# Mutations in a minibinder against a Caenorhabditis brenneri protein-disulfide reductase

The target was a protein-disulfide reductase from the nematode Caenorhabditis brenneri, possibly a single domain of the full protein. Its site was a mostly helical surface with both nonpolar and charged side chains.

Target sequence: MSELLNGVQLLNQDSQVVDGGEHLKGKVVGLYFSASWCPPCRAFTPKLVRFFNEIKKNHPEFEVVFVSRDREDGDLREYFLEHMGEWVAIQFGDPKIQELLAQYEVKTIPSMRIIKPNGDVVVADARTEIQEKGSDPEALWEEWLAFYE

Starting sequence of the 86-residue minibinder: GLVEELRNYLAENGFSDIEIKLYEKGDIAYIDVFIFSGSARRLAEVARRFFTERGFEDNRNAFPDPTILSFWYPRERKRYYVLVID

In silico complex, binder last:
Amino acid sequence: MSELLNGVQLLNQDSQVVDGGEHLKGKVVGLYFSASWCPPCRAFTPKLVRFFNEIKKNHPEFEVVFVSRDREDGDLREYFLEHMGEWVAIQFGDPKIQELLAQYEVKTIPSMRIIKPNGDVVVADARTEIQEKGSDPEALWEEWLAFYE
Amino acid sequence: GLVEELRNYLAENGFSDIEIKLYEKGDIAYIDVFIFSGSARRLAEVARRFFTERGFEDNRNAFPDPTILSFWYPRERKRYYVLVID
Repeated sequence: MSELLNGVQLLNQDSQVVDGGEHLKGKVVGLYFSASWCPPCRAFTPKLVRFFNEIKKNHPEFEVVFVSRDREDGDLREYFLEHMGEWVAIQFGDPKIQELLAQYEVKTIPSMRIIKPNGDVVVADARTEIQEKGSDPEALWEEWLAFYE
Repeated sequence: GLVEELRNYLAENGFSDIEIKLYEKGDIAYIDVFIFSGSARRLAEVARRFFTERGFEDNRNAFPDPTILSFWYPRERKRYYVLVID
């Protein structure tokens, strides 16, 4: 992942900007494709936050990158800062947003991929897995790590 | 208002362990109903009845998830999404 987002500036929950390559080094990354105008996204995001918070207790290497389909910077920032967890977002207007949507062939939102540092997909439909199995987060995490290598 | 009426209606139908939040932006409203006990699907069915009884037009097939409801309210010319979150 550090290679995929190297040089891409990421927004954090303190409204500061960090380098994607440095921030994501050593992380197990979930790309979260979402938007503030999307009712299924708004329904799913609290579940992702709950899952993320539980996993982070024992697995600080878990990180989420919000890849927004919002149409305005203000909408992206409001949704991220007020509704999402302690993770990072690609800034509005960055061409990487469109590149990732194309690369991972994202057709619908909410969508989430768990990926390796080189961008290869470990879990293609992490959204459904969190929805269905997220009540036992450690068990689900162990399933994911079995495929991570 | 509408949220208080919904809360009372849900309570009368067995759903009192809930939290309701309203977010409005332009001609769209989002009503988040957090359910802490009971069935989200059954709550959604009760909520659907609440809104249709009050003149909201139900777009029943807008989403495959039955806990995400979509209504048009002609009097306000406004769209309402009701999200039941368990």

On the target, the site comprised the loop residue S36 and the helical residues P39, P40, R42, A43, P46, K47, R50, D75, E78, E82 and H83. All structures and binding effects described here were predicted by a model, and experiments might show something different.

1. D86T, at the binder's C-terminus, decreased predicted affinity. The aspartate had formed a salt bridge with target K47 and a backbone hydrogen bond to target R50. Threonine kept the backbone bond but offered K47 only a hydrogen bond, probably a poorer match for a positive charge.

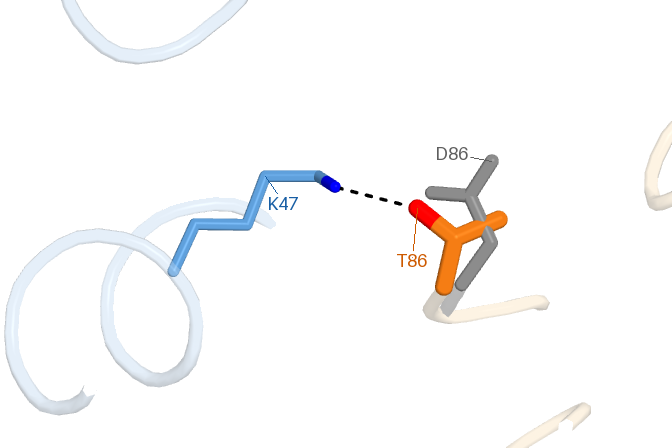
Close-up of D86T, with the old side chain in gray, the new one in orange and target K47 in blue. In every panel, a dashed line is a polar contact in that particular model; the text counts only contacts that most of the models share.

2. N59D, in a binder loop, left predicted affinity about the same. Neither asparagine nor aspartate made steady contact with the target, so the added charge had no evident partner. The mutation was not kept.

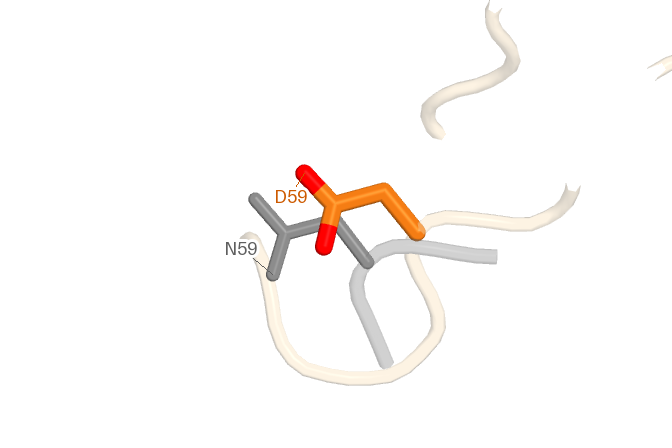
Close-up of N59D, with no target residue near enough to be drawn.

3. I68V, in the binder's third strand, was computed to be unfavorable. Isoleucine had rested against target P40 and A43, whereas valine, one carbon smaller, touched P39 instead. The smaller side chain seemed to fill this nonpolar patch less well.

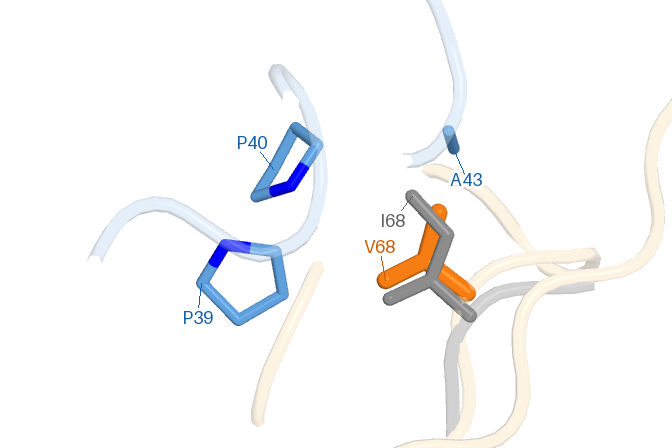
I68V beside target P39, P40 and A43.

4. With I85V in the fourth strand, the design was expected to be a much weaker binder. Isoleucine had covered target A43 and P46, and the valine design could not be placed reliably on the target. Lost nonpolar contact was a plausible cause, but there was no dependable structure to confirm it.

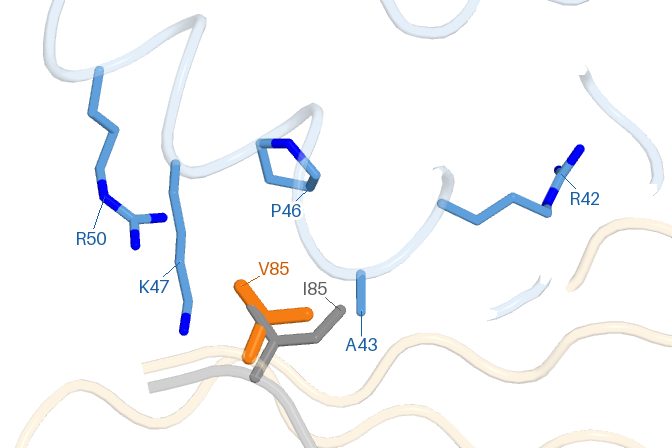
I85V with target R42, A43, P46, K47 and R50.

5. The loop mutation F63L had a strongly negative predicted effect. Leucine lay against target P39 and P40 as phenylalanine had, and binder I68 gained contact with P39, so the contacts alone did not explain the loss. Aromatic faces stack well on proline rings, which a branched side chain may have been unable to imitate.

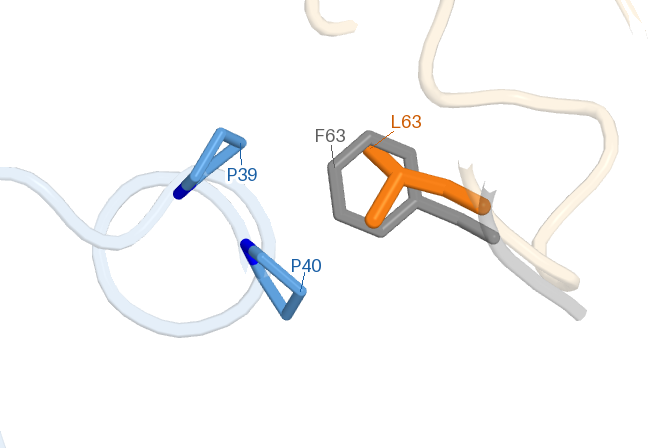
F63L next to target P39 and P40.

6. Predicted affinity decreased with F34K, in the second strand. A ring resting on target P46 gave way to a positive charge near target R50, where repulsion was likely. Elsewhere, binder I68 gained contact with target P39, but binder I85 lost target A43 and binder D86 lost its salt bridge with target K47.

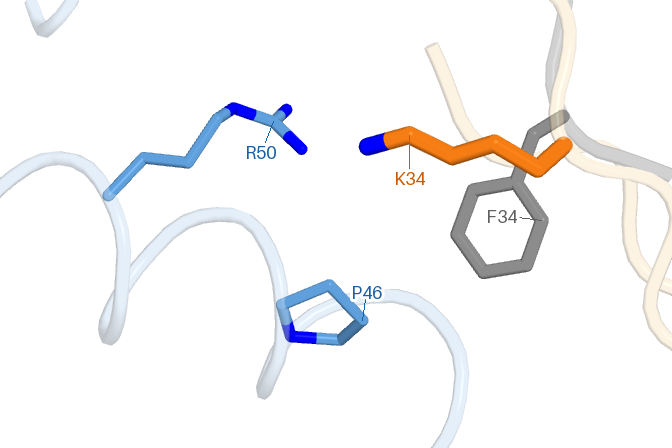
F34K with target P46 and R50.

7. I68M, in the third strand, was computed to be highly unfavorable. Methionine kept target P40 and A43 and added P39. Binder K25 also gained a salt bridge with target E72 and packing against D75, while binder Y30 settled against target W37. These gains did not account for the outcome; possibly isoleucine's stiffer shape fitted better than a long, flexible chain.

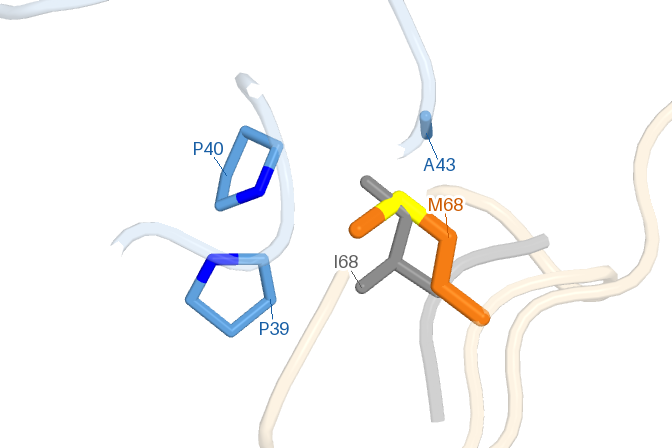
I68M beside target P39, P40 and A43.

8. The predicted effect of K25Q, in the first strand, was negative. Lysine had formed a salt bridge with target D75, while the neutral glutamine only grazed target S36, R42, D75 and E78. It appeared to give up a charge pair without supplying a firm contact in return.

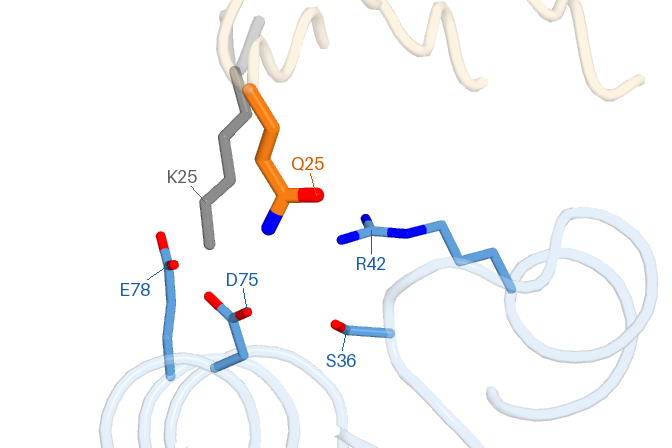
K25Q with target S36, R42, D75 and E78.

9. Y30I, in the second strand, sharply decreased predicted affinity. Tyrosine had leaned on target R42 and hydrogen-bonded to the backbone of target W37. The isoleucine design yielded no trustworthy bound arrangement, so the cause was uncertain, though a short, branched side chain may have been a poor substitute for a ring beside arginine.

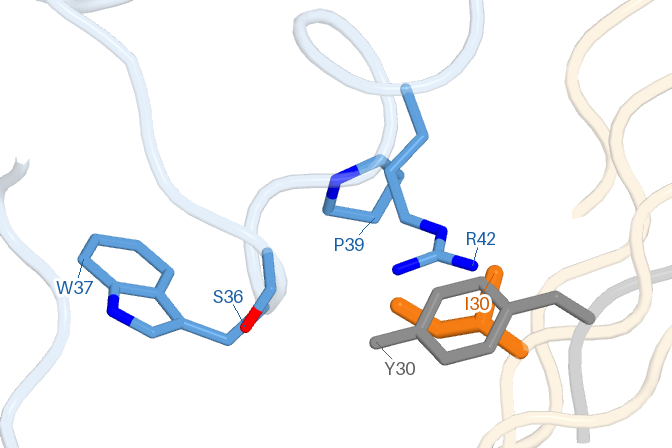
Y30I with target S36, W37, P39 and R42.

10. The design with the loop mutation F63V was expected to be a far weaker binder. Where phenylalanine had covered target P39 and P40, valine merely brushed P40, although binder I68 picked up P39. Together with F63L, this suggested that the proline pair called for a broad aromatic surface.

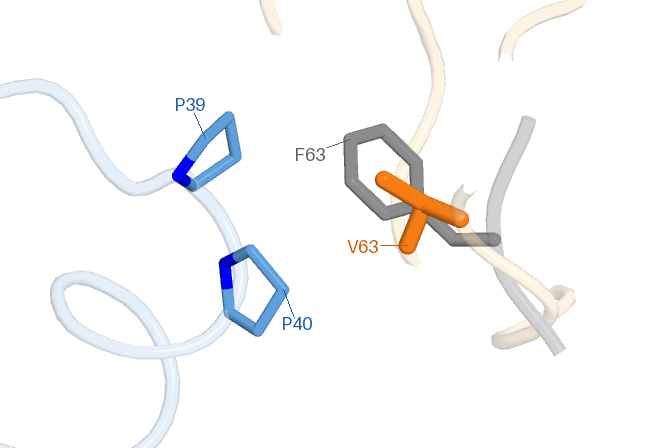
F63V next to target P39 and P40.

11. Y81L, in the fourth strand, had a large negative predicted effect. Tyrosine had sat against target P39, and with leucine the binder's placement was too uncertain to interpret. Another pairing of an aromatic ring with proline may have been lost. The starting sequence remained the best design so far.

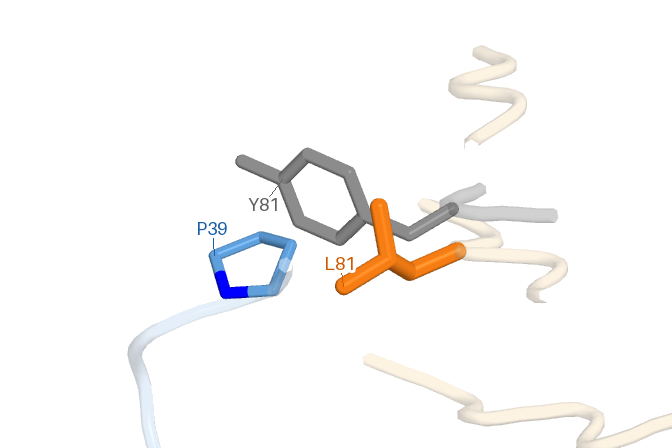
Y81L beside target P39.

12. Y30F, in the second strand, increased predicted affinity. Removing the hydroxyl gave up the hydrogen bond to target W37, but the ring stayed on target R42 and now met P39, as did binder I68. Set beside Y30I, this implied that the ring mattered more than the hydrogen bond. The Y30F design became the best design so far and the basis for what followed.

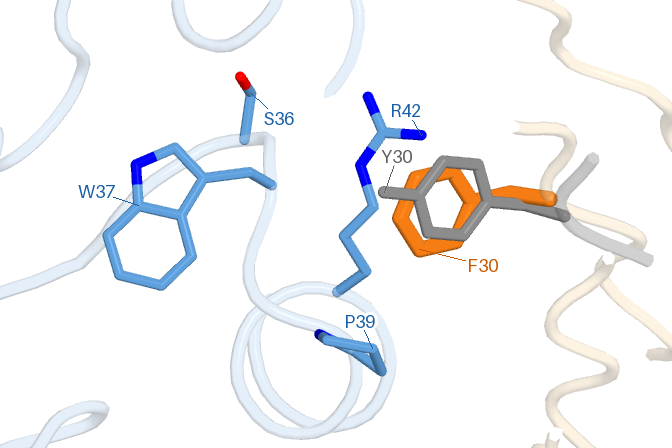
Y30F with target S36, W37, P39 and R42.

13. L6F, in the binder's first helix, was computed to be roughly neutral. Neither side chain touched the target consistently, and although binder I68 lost its contact with target P39, that carried no apparent cost. Leucine was retained.

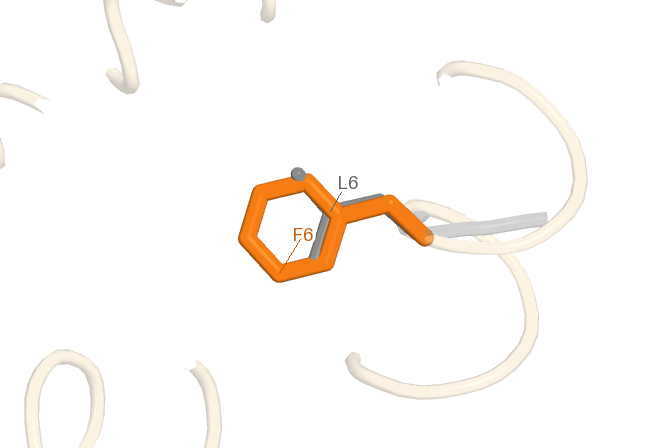
Close-up of L6F, with no target residue close enough to appear.

14. L83I, in the fourth strand, was computed to be unfavorable. Leucine had contacted target P39 and R42; isoleucine kept both and added A43, which binder I85 lost. Binder K25 gained a salt bridge with target E72 and packing against D75. The contacts gave no clear explanation, though branching nearer the backbone may have disturbed the neighboring I85.

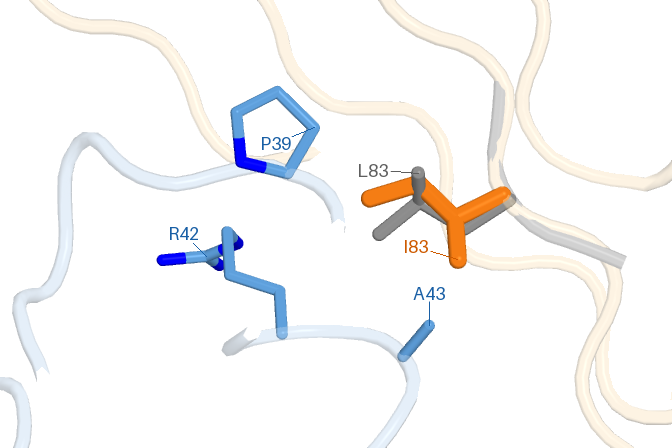
L83I with target P39, R42 and A43.

15. With D32F in the second strand, the design was expected to be a stronger binder. Aspartate had made no lasting target contact, whereas phenylalanine lay against target R42. An aromatic face suits arginine's flat, charged end and its aliphatic stem, which probably explained the gain. Binder I68 lost contact with target P39. D32F joined Y30F in the best design so far.

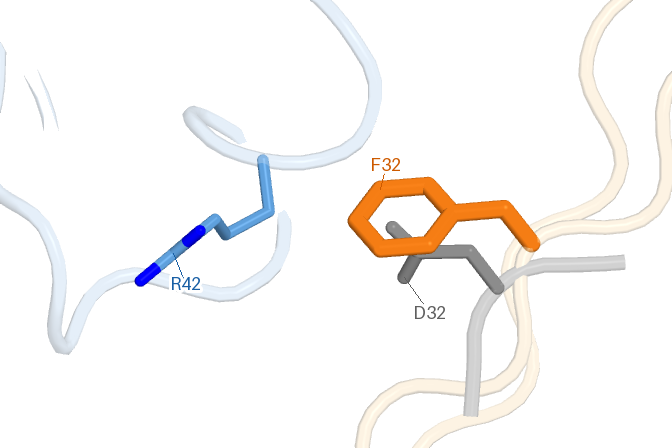
D32F beside target R42.

16. Predicted affinity was essentially unchanged by K25M, in the first strand. Lysine by now formed salt bridges with target D75 and E78, and methionine exchanged these for packing against target S36 and W37, while binder I85 lost target P46. Unlike glutamine in the earlier background, methionine seemed to compensate for the missing charge. Lysine was kept.

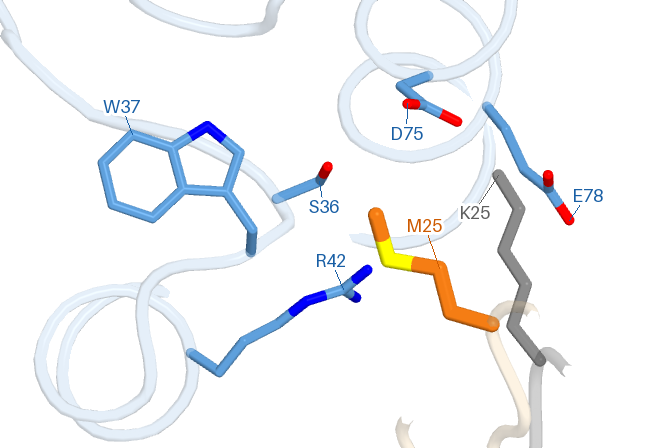
K25M with target S36, W37, R42, D75 and E78.

17. F34I, in the second strand, greatly decreased predicted affinity. Phenylalanine had rested on target P46, but isoleucine found no stable target contact, and binder I85 also came away from P46. Leaving that proline without either partner was a likely cause.

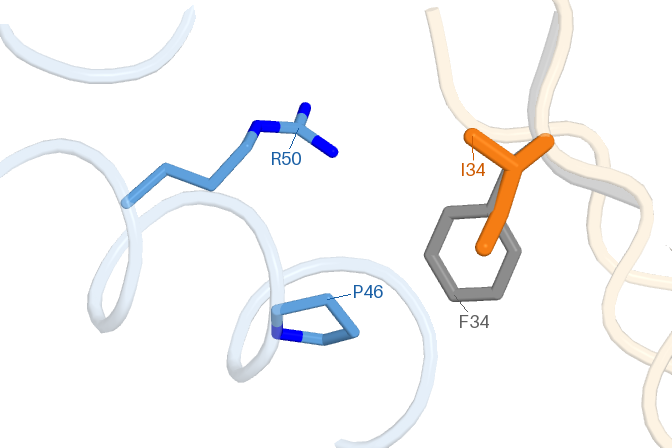
F34I with target P46 and R50.

18. F34M, at the same position, had a negative predicted effect. Methionine also failed to hold target P46, but binder I85 kept its contact there, perhaps explaining why the loss was smaller than with isoleucine. Phenylalanine stayed in place.

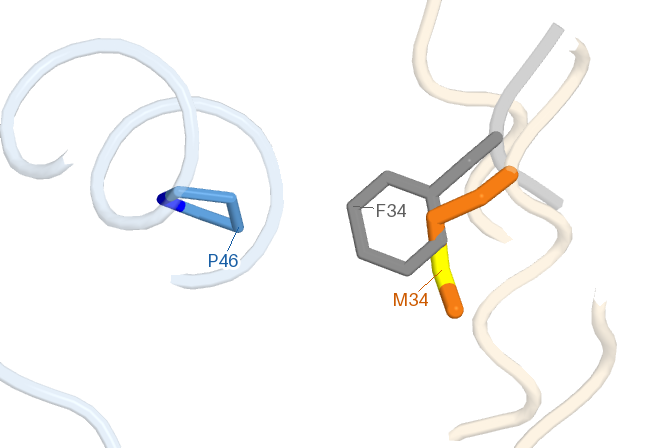
F34M beside target P46.

The best design overall came from design 15 and carried Y30F and D32F. It was expected to be a much stronger binder than the starting design, and its interface was modelled with confidence.

Final sequence: GLVEELRNYLAENGFSDIEIKLYEKGDIAFIFVFIFSGSARRLAEVARRFFTERGFEDNRNAFPDPTILSFWYPRERKRYYVLVID

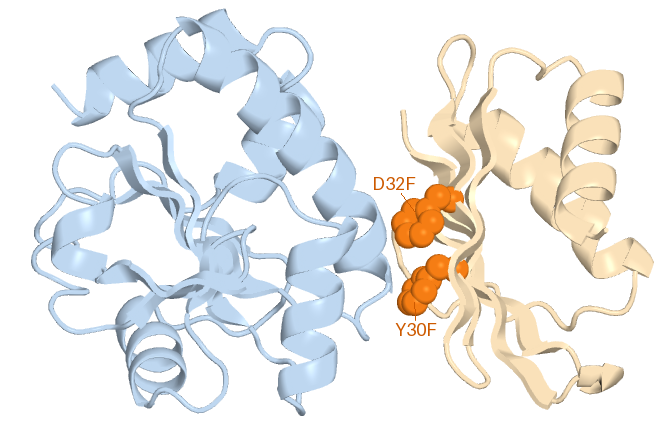
The whole final complex, with the target in pale blue, the binder in pale orange and the side chains changed by Y30F and D32F as orange spheres.

Against this target, the predictions favored aromatic rings over the prolines and R42. Binder F63 covered target P39 and P40, binder Y81 met target P39, and binder F34 rested on target P46. Binder F30 and F32 both lay against target R42, as did the untested binder Y23, which also touched target H83 and hydrogen-bonded to E78. Every nonaromatic replacement tried at binder positions 30, 34, 63 and 81 decreased predicted affinity.

Around target A43, the predictions favored aliphatic side chains of a particular shape: isoleucine at binder positions 68 and 85 and leucine at 83. Among the charged contacts, they preferred aspartate to threonine at binder position 86, opposite target K47. Binder position 25 accepted either lysine, paired with target D75 and E78, or methionine, lying against target S36 and W37, while glutamine was computed to be unfavorable.

The changes to avoid, by these predictions, were removing an interface ring, shortening or reshaping the aliphatic side chains near target A43, placing a positive charge at binder position 34 near target R50, and giving up a salt bridge without gaining packing in its place.